# Mutations in an antibody Fv modelled against an Enterococcus VRR-NUC domain-containing protein

Target sequence: MILEKDVESYFKKQIEKKGAWCPKWESPGTRGVPDRLVFLPEGRITVVEMKRPKGGVVSKSQKKIAEKLRDLGHSVWHCYSKEEADWLINTFEEMGWLQ

Starting Fv, numbered sequentially along each chain: VH: QVQLQQSGADLVRPGASVKLSCTASGFTNTKYYMHWVKQRPEQGLEWIGRIYLSNGDTKYAPKFQDKATLTADTSSNTAYLQLSSLTSEDTAVYYCGRFMKFASWGQGTTLTVSS VL: DIVMTQSQKLMSTSVGDRVSITCKASQIIDDKVAWYQQKPGQSPKPLIYLASIRYTGVPDRFTGSGSGTDFTLTINNVQSDDLADYFCLQYFTELYTFGAGTKLELK

Co-folded model of the target and the binder:
Amino acid sequence: MILEKDVESYFKKQIEKKGAWCPKWESPGTRGVPDRLVFLPEGRITVVEMKRPKGGVVSKSQKKIAEKLRDLGHSVWHCYSKEEADWLINTFEEMGWLQ
Amino acid sequence: QVQLQQSGADLVRPGASVKLSCTASGFTNTKYYMHWVKQRPEQGLEWIGRIYLSNGDTKYAPKFQDKATLTADTSSNTAYLQLSSLTSEDTAVYYCGRFMKFASWGQGTTLTVSS
Amino acid sequence: DIVMTQSQKLMSTSVGDRVSITCKASQIIDDKVAWYQQKPGQSPKPLIYLASIRYTGVPDRFTGSGSGTDFTLTINNVQSDDLADYFCLQYFTELYTFGAGTKLELK
């Protein structure tokens, strides 16, 4: 049995071993922000959602934040399991965002 | 230049198994995913799965979970796709490839399953 | 599974035209779409990733747009060399799926 907290801790540990910094994104007064900011080498920043949307439906606030981030040129990523964490970190490596 | 060289065309009978290969050259790093894709004649592309070259970790599309087995030989930078219990539905061109920013695809391997 | 629908199977065009090829996802997938070009007898070649970012060496007449569920590949000033099949791919999850493809041919 894998808890969502265990997945988030795993992702943080694994990506920080590769030279990133992965703090929790807390934004009082703004709903729907992703759970994690990911600061990558060479000034890159991206964001990761660590929790599945309730009922499998993305909320209006999550959709609005994701659209705002995309309009500014940022991608929002999702990580819901340790397997997805490994896949996502390898995807960042293949994008040239990690070494 | 990264190049992906795939094994040659094969003609096999139903019920048999086949093992297709894909070797990367011009690239010594084995810390990457190799993807496999099926294309039936005049049809679209179907993602089969992927393997992480350096440690052999795999993920399969549900449709292919009982049909395909992905393996790798890290020392030769080669990925393999094994297809079992072949039927006419397995007649297709099979591609290996890397996705994302460093995308590159092999030339394809034509597999024909015929009685 | 996330279904990617390319409703146009075949599109006819002329050199110099502007063509838009569409792809619709069965759920919100943000910007996690790539576009591929495939000429007869060749392997697919990448054009666009993250909905709008061109791969190195892809001419700027190819543009990608869209977010959420509706995505478009636009080819401005179509060249004869652009006549091919075009596929979208989603990678919102690690279970990738392709659209069925759109064939672009000369009138």
């Amino acid at each position: 049995m894998i808890l969502e907290k265990d997945v988030e801790s795993y992702f943080k540990k694994q990506i920080e071993k590769k030279g990133a910094w992965c703090p929790k994104w807390e934004s009082p007064g703004t709903r729907g922000v992703p759970d994690r900011l990911v600061f990558l080498p060479e000034g890159r920043i991206t964001v990761v959602e660590m929790k599945r949307p309730k009922g499998g439906v993305v909320s209006k606030s999550q959709k609005k934040i994701a659209e705002k981030l995309r309009d500014l040129g940022h991608s929002v990523w999702h990580c819901y399991s340790k397997e997805e964490a490994d896949w996502l970190i390898n995807t960042f490596e293949e994008m040239g965002w990690l070494q | 230049q990264v190049q992906l060289q795939q094994s040659g065309a094969d003609l096999v009978r139903p019920g048999a198994s086949v093992k297709l290969s894909c070797t990367a050259s011009g690239f010594t790093n084995t810390k990457y995913y190799m993807h496999w894709v099926k294309q039936r004649p005049e049809q679209g592309l179907e993602w089969i799965g992927r393997i992480y070259l350096s440690n052999g970790d795999t993920k399969y599309a549900p449709k292919f979970q009982d049909k395909a087995t992905l393996t790798a030989d890290t020392s030769s930078n080669t990925a393999y796709l094994q297809l079992s219990s072949l039927t006419s539905e397995d007649t297709a061109v099979y591609y290996c490839g890397r996705f994302m920013k460093f995308a590159s695809w092999g030339q394809g391997t034509t597999l024909t399953v015929s009685s | 599974d996330i279904v990617m629908t390319q409703s146009q199977k075949l599109m006819s065009t002329s050199v110099g035209d502007r063509v838009s090829i569409t792809c619709k996802a069965s759920q919100i997938i943000d910007d996690k779409v790539a576009w591929y070009q495939q000429k007869p007898g060749q392997s697919p070649k990448p054009l666009i990733y993250l909905a709008s970012i061109r791969y190195t060496g892809v001419p700027d007449r190819f543009t990608g747009s869209g977010s959420g569920t509706d995505f478009t590949l636009t080819i401005n000033n179509v060249q004869s060399d652009d006549l091919a099949d075009y596929f979208c791919l989603q990678y919102f999850t690690e279970l990738y799926t392709f659209g069925a493809g759109t064939k672009l041919e000369l009138k």

All structures were computed, and the effect of each mutation was inferred from these models rather than measured.

## T to N at VH position 58

The first design changed T to N at position 58 of VH, in CDR-H2, where the threonine had no stable contact with the target. Under this mutation, the predicted interface became neither stronger nor weaker, and the starting Fv remained the parent sequence. The asparagine only grazed target E83, probably too lightly for its amide to matter.

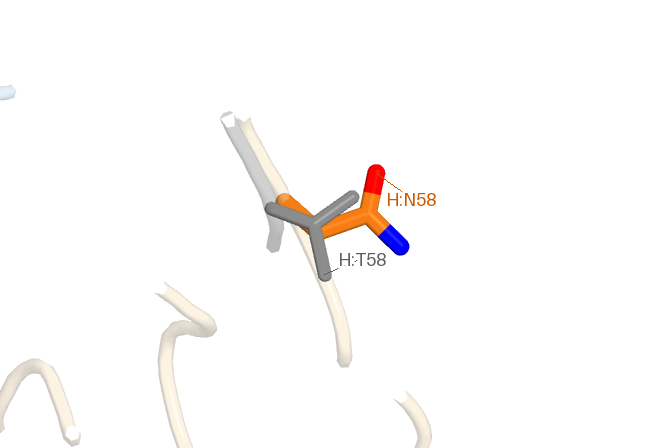
VH T to N at position 58, with no target residue near enough to draw; close-ups show the old side chain in gray, the new in orange and target residues in blue. Throughout, dashed lines are the polar contacts of just the one model drawn; some don't hold up in repeat predictions, and the text doesn't count them.

## K to R at VH position 59

The neighbouring CDR-H2 lysine, which formed a salt bridge with target E83, was changed to R. This design was expected to bind about as avidly as the parent sequence and was not kept. The arginine made only marginal contact with E83, and VL E94 also lost its contact with that like-charged residue. Retaining a positive charge nearby may have been sufficient without a stable salt bridge.

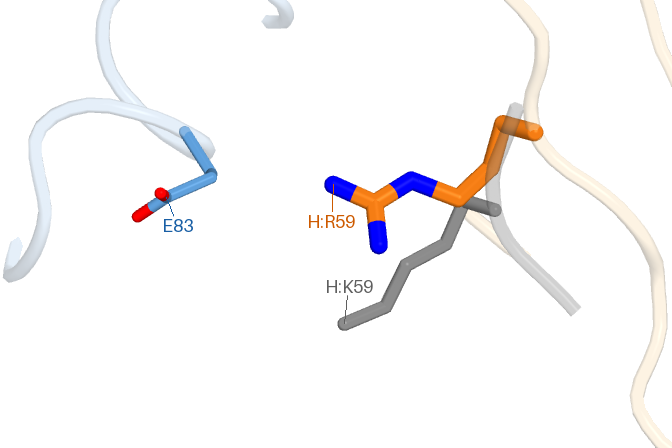
VH K to R at position 59, with target E83.

## K to A at VL position 32

In CDR-L1, K32 hydrogen-bonded to the backbone of target V76 and lay against W77. Its mutation to A appeared neutral for predicted binding and was not retained. The alanine scarcely reached W77, and VL L50 lost that residue too. New packing elsewhere may have compensated, with VH Y33 meeting target E94, and VL I28 and D30 meeting R70 and S75, respectively.

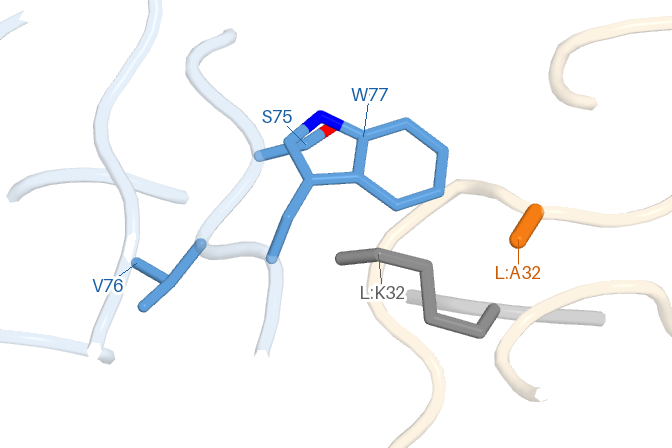
VL K to A at position 32, with target S75, V76 and W77.

## Y to F at VH position 32

This design changed Y to F at position 32 in CDR-H1, a site then without persistent target contact. Put simply, the modelled binder held the target much as before, and the parent sequence stood. The phenylalanine also made no lasting contact, suggesting that the missing hydroxyl had contributed little in this pose.

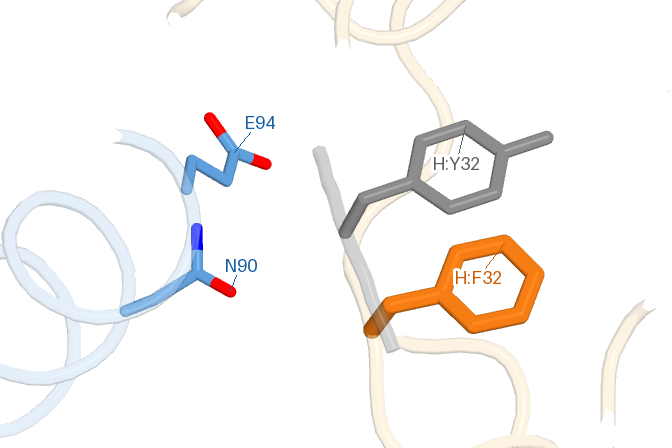
VH Y to F at position 32, with target N90 and E94.

## L to P at VL position 50

L50, in CDR-L2, rested against target W77 and M95 and was replaced with P. The mutation likely made the Fv a far looser binder than the parent sequence, according to the prediction, and was discarded. No reliable pose emerged, so individual contacts could not explain the result. Proline restricts the backbone and lacks an amide hydrogen, and it may have distorted the loop while withdrawing hydrophobic contact.

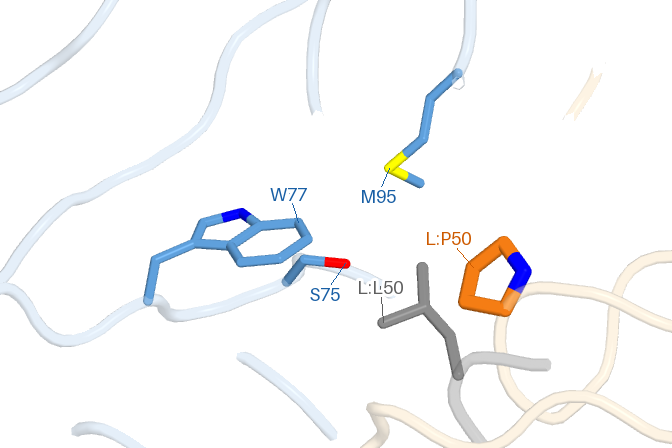
VL L to P at position 50, with target S75, W77 and M95.

## K to R at VL position 32

The CDR-L1 lysine that contacted target W77 and the V76 backbone was next changed to R. The computed outcome for target engagement was essentially no change, leaving the parent sequence in place. Arginine, another long hydrogen-bond donor, reproduced both interactions. Since alanine had also been tolerated, these contacts seemed replaceable.

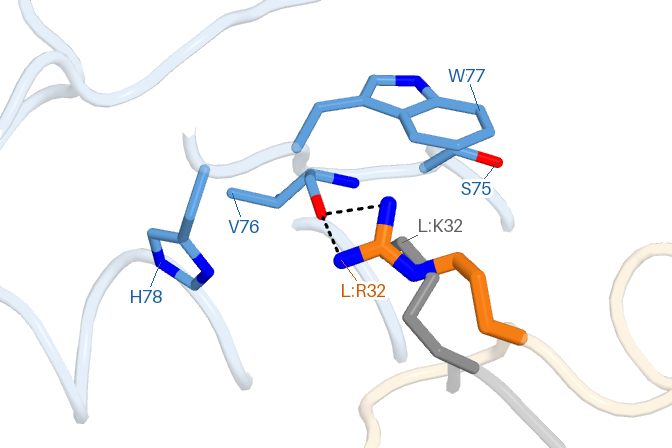
VL K to R at position 32, with target S75, V76, W77 and H78.

## F to H at VH position 102

In CDR-H3, F102 packed against target E94 and G96 and was mutated to H. The predicted interface became stronger, and this design became the parent sequence. The histidine itself only brushed E94, while VL F92 gained a hydrogen bond from its backbone to target H78. A smaller, more polar ring may have suited the acidic surroundings and let the Fv settle differently, although the local contacts did not establish the cause.

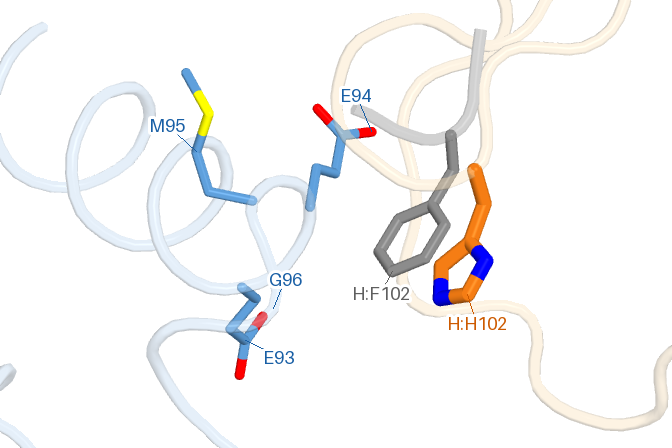
VH F to H at position 102, with target E93, E94, M95 and G96.

## E to T at VL position 94

VL E94, in CDR-L3, lay against target W87 and E83, placing its negative charge beside that of E83. The design with T at this position was expected to bind more avidly than the parent sequence and replaced it, carrying VH H102 forward. Threonine preserved the packing against both residues and hydrogen-bonded to E83, so the gain plausibly came from exchanging repulsion for a favourable polar contact. Farther away, VH K31 gained a salt bridge to target E93 and a hydrogen bond to the Q99 backbone, while VL Y49 lost contact with M95.

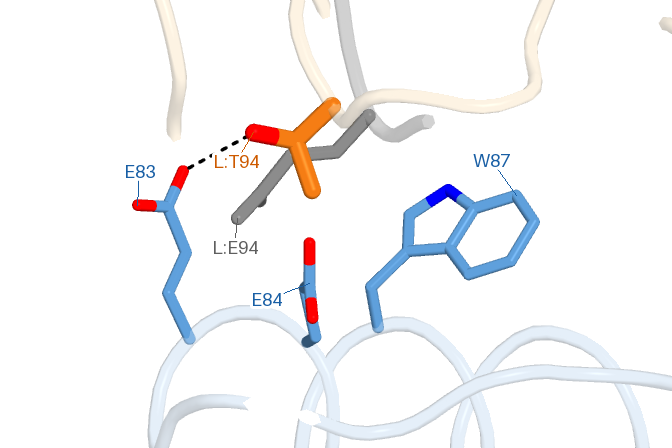
VL E to T at position 94, with target E83, E84 and W87.

## Y to S at VL position 96

Y96, also in CDR-L3, both hydrogen-bonded to and packed against target W87. Changing it to S appeared neutral in the prediction, and the tyrosine was kept. The short serine made no stable target contact; VH R50 also lost W87, and VH K31 lost its bond to Q99. The contacts did not explain why these losses cost so little.

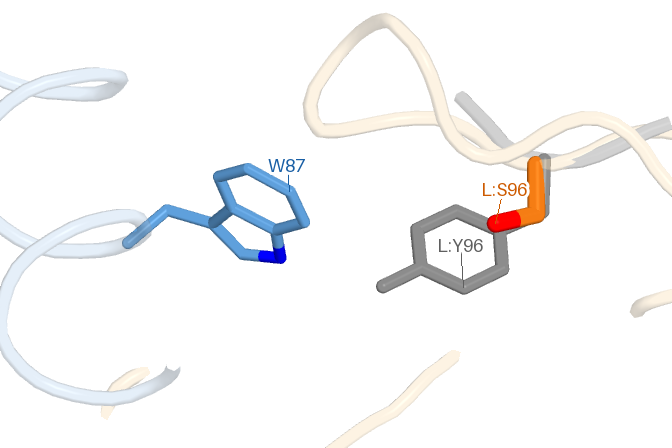
VL Y to S at position 96, with target W87.

## K to I at VH position 59

This design changed K to I at position 59 in CDR-H2, where the lysine lay against target E83 and formed a salt bridge with it. In short, the Fv was predicted to hold the target far less tightly, and the mutation was dropped. Isoleucine made no lasting contact and the pose shifted. VH K31 lost target E93 and Q99, although VH M100 and K101 gained contacts with target E94. Given the earlier tolerance of arginine, this site probably needed a long, positively charged side chain near E83.

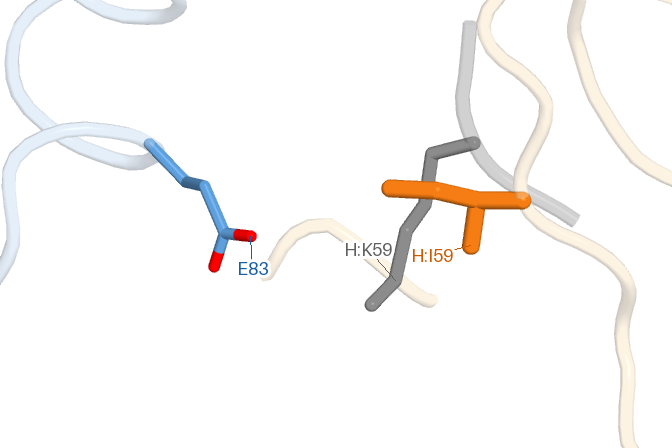
VH K to I at position 59, with target E83.

## L to I at VL position 50

The CDR-L2 leucine, by now resting against target S75 and W77, was changed to I. This likely left the modelled binder neither tighter nor looser, and the parent sequence was unchanged. Isoleucine kept both contacts, although the bond between VH K31 and target Q99 disappeared. The site seemed to accept either aliphatic isomer, consistent with proline's penalty arising from its backbone constraint.

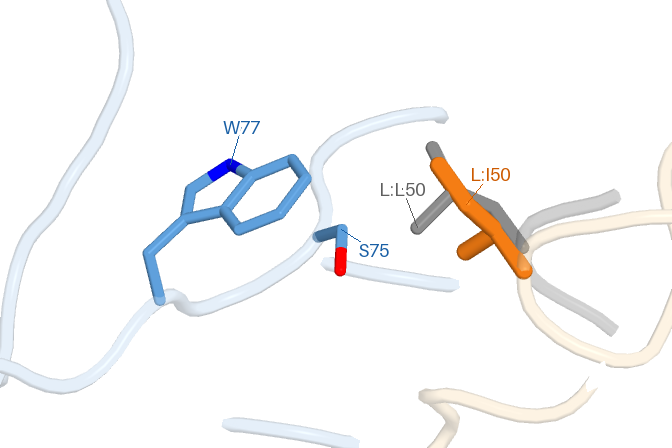
VL L to I at position 50, with target S75 and W77.

## Y to F at VL position 96

The CDR-L3 tyrosine that packed against and hydrogen-bonded to target W87 was next mutated to F. The predicted outcome for engagement was a large loss, and the design was set aside. The ring still met W87 but could not form the hydrogen bond; VH K31 also lost target Q99, and VL I28 lost V58. Loss of the bond alone was an insufficient explanation, because serine had lacked it without penalty. Possibly a bulky ring was acceptable here only with a hydroxyl to satisfy its polar neighbour.

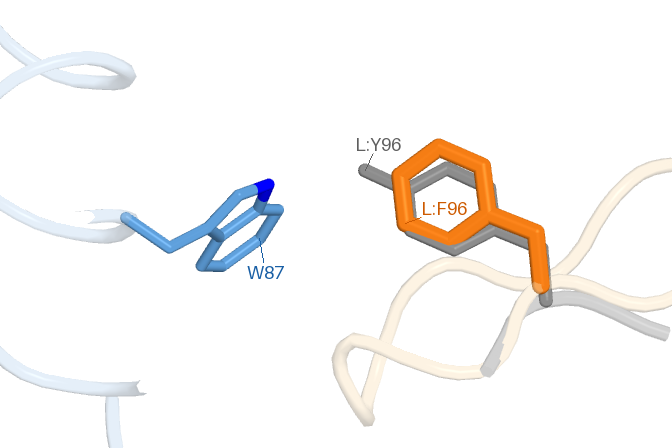
VL Y to F at position 96, with target W87.

## Y to R at VL position 91

Y91 in CDR-L3, which only skimmed target W87, was changed to R. Under this mutation the computed interface became weaker, so the parent sequence was retained. Arginine touched W87 just as lightly, but VH K31 lost its salt bridge to target E93 and VH N55 its hydrogen bond to N90, while VH M100 gained contact with target E94. The effect seemed indirect, perhaps because the charged side chain disturbed the arrangement of neighbouring loops.

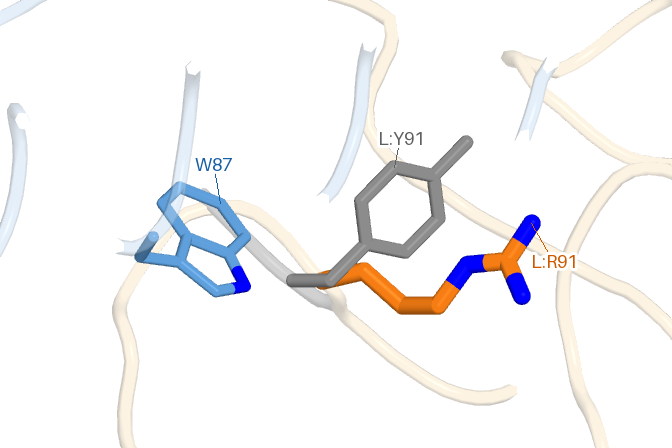
VL Y to R at position 91, with target W87.

## F to Y at VL position 92

F92 in CDR-L3 lay against target H78 and hydrogen-bonded to it through the binder's backbone. The design with Y here was expected to bind about as avidly as the parent sequence and was not adopted. Both interactions persisted, though VH K31 lost its bond to target Q99. The ring and backbone probably did the work, leaving little for an added hydroxyl to contribute.

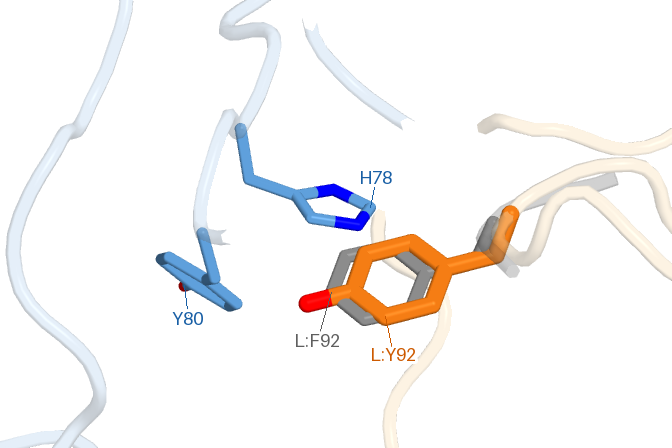
VL F to Y at position 92, with target H78 and Y80.

## F to A at VH position 99

In CDR-H3, F99 made only glancing contact with target E94 and was mutated to A. The change appeared neutral for predicted binding and was not carried forward. Alanine made similarly faint contact, suggesting that the ring had offered the target little. Contacts from VH K31 to target Q99 and from VL I28 to V58 were lost without evident cost.

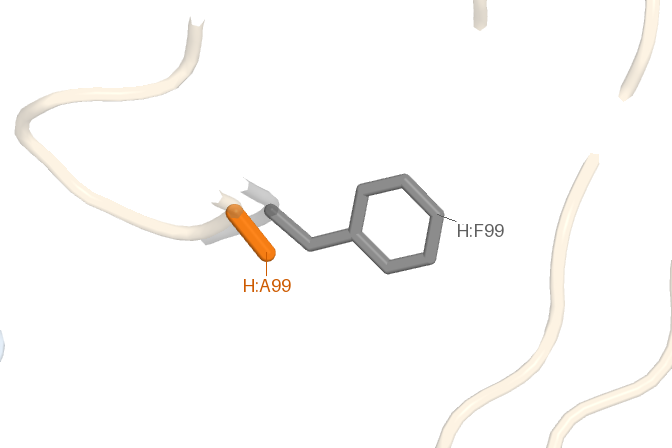
VH F to A at position 99, with no target residue near enough to draw.

## The resulting design and the target's preferences

The best design combined F to H at VH position 102 with E to T at VL position 94. It had a confidently modelled interface and was predicted to bind far better than the starting Fv.

Final sequences: VH: QVQLQQSGADLVRPGASVKLSCTASGFTNTKYYMHWVKQRPEQGLEWIGRIYLSNGDTKYAPKFQDKATLTADTSSNTAYLQLSSLTSEDTAVYYCGRFMKHASWGQGTTLTVSS VL: DIVMTQSQKLMSTSVGDRVSITCKASQIIDDKVAWYQQKPGQSPKPLIYLASIRYTGVPDRFTGSGSGTDFTLTINNVQSDDLADYFCLQYFTTLYTFGAGTKLELK

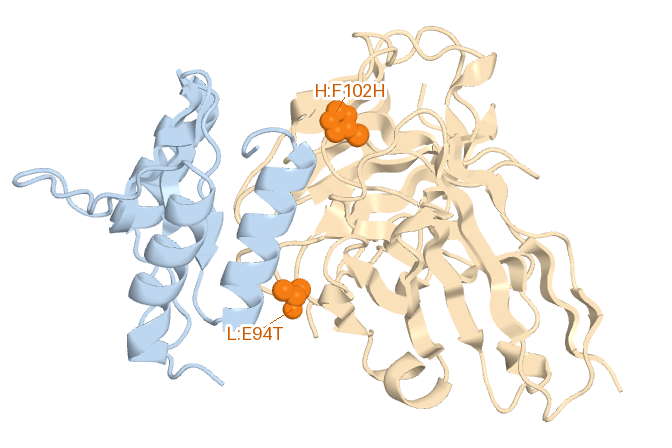
The final complex, with the target in pale blue, the binder in pale orange and the side chains that differ from the start as orange spheres.

The predictions favoured a binder suited to the acidic, helical surface spanning target E83 to M95. Near E83, they favoured K or R at VH 59 and a neutral hydrogen-bonding residue, T, at VL 94. Against target W87, VL 96 accepted Y or the small polar S, and at VH 102, histidine was preferred to phenylalanine. The final model also paired VH K31 with target E93 and VH R98 with target E94, surrounded N90 with hydrogen bonds from VH Y33, Y52, N55 and D57, and set VH M100 against W77, T91 and M95, although none of these binder positions was mutated.

Around target S75 to H78, the models accepted aliphatic L or I at VL 50 and aromatic F or Y at VL 92, while VL 32 tolerated K, R or A. The choices they disfavoured were a negative charge at VL 94, isoleucine at VH 59, proline at VL 50, phenylalanine at VL 96 and arginine at VL 91.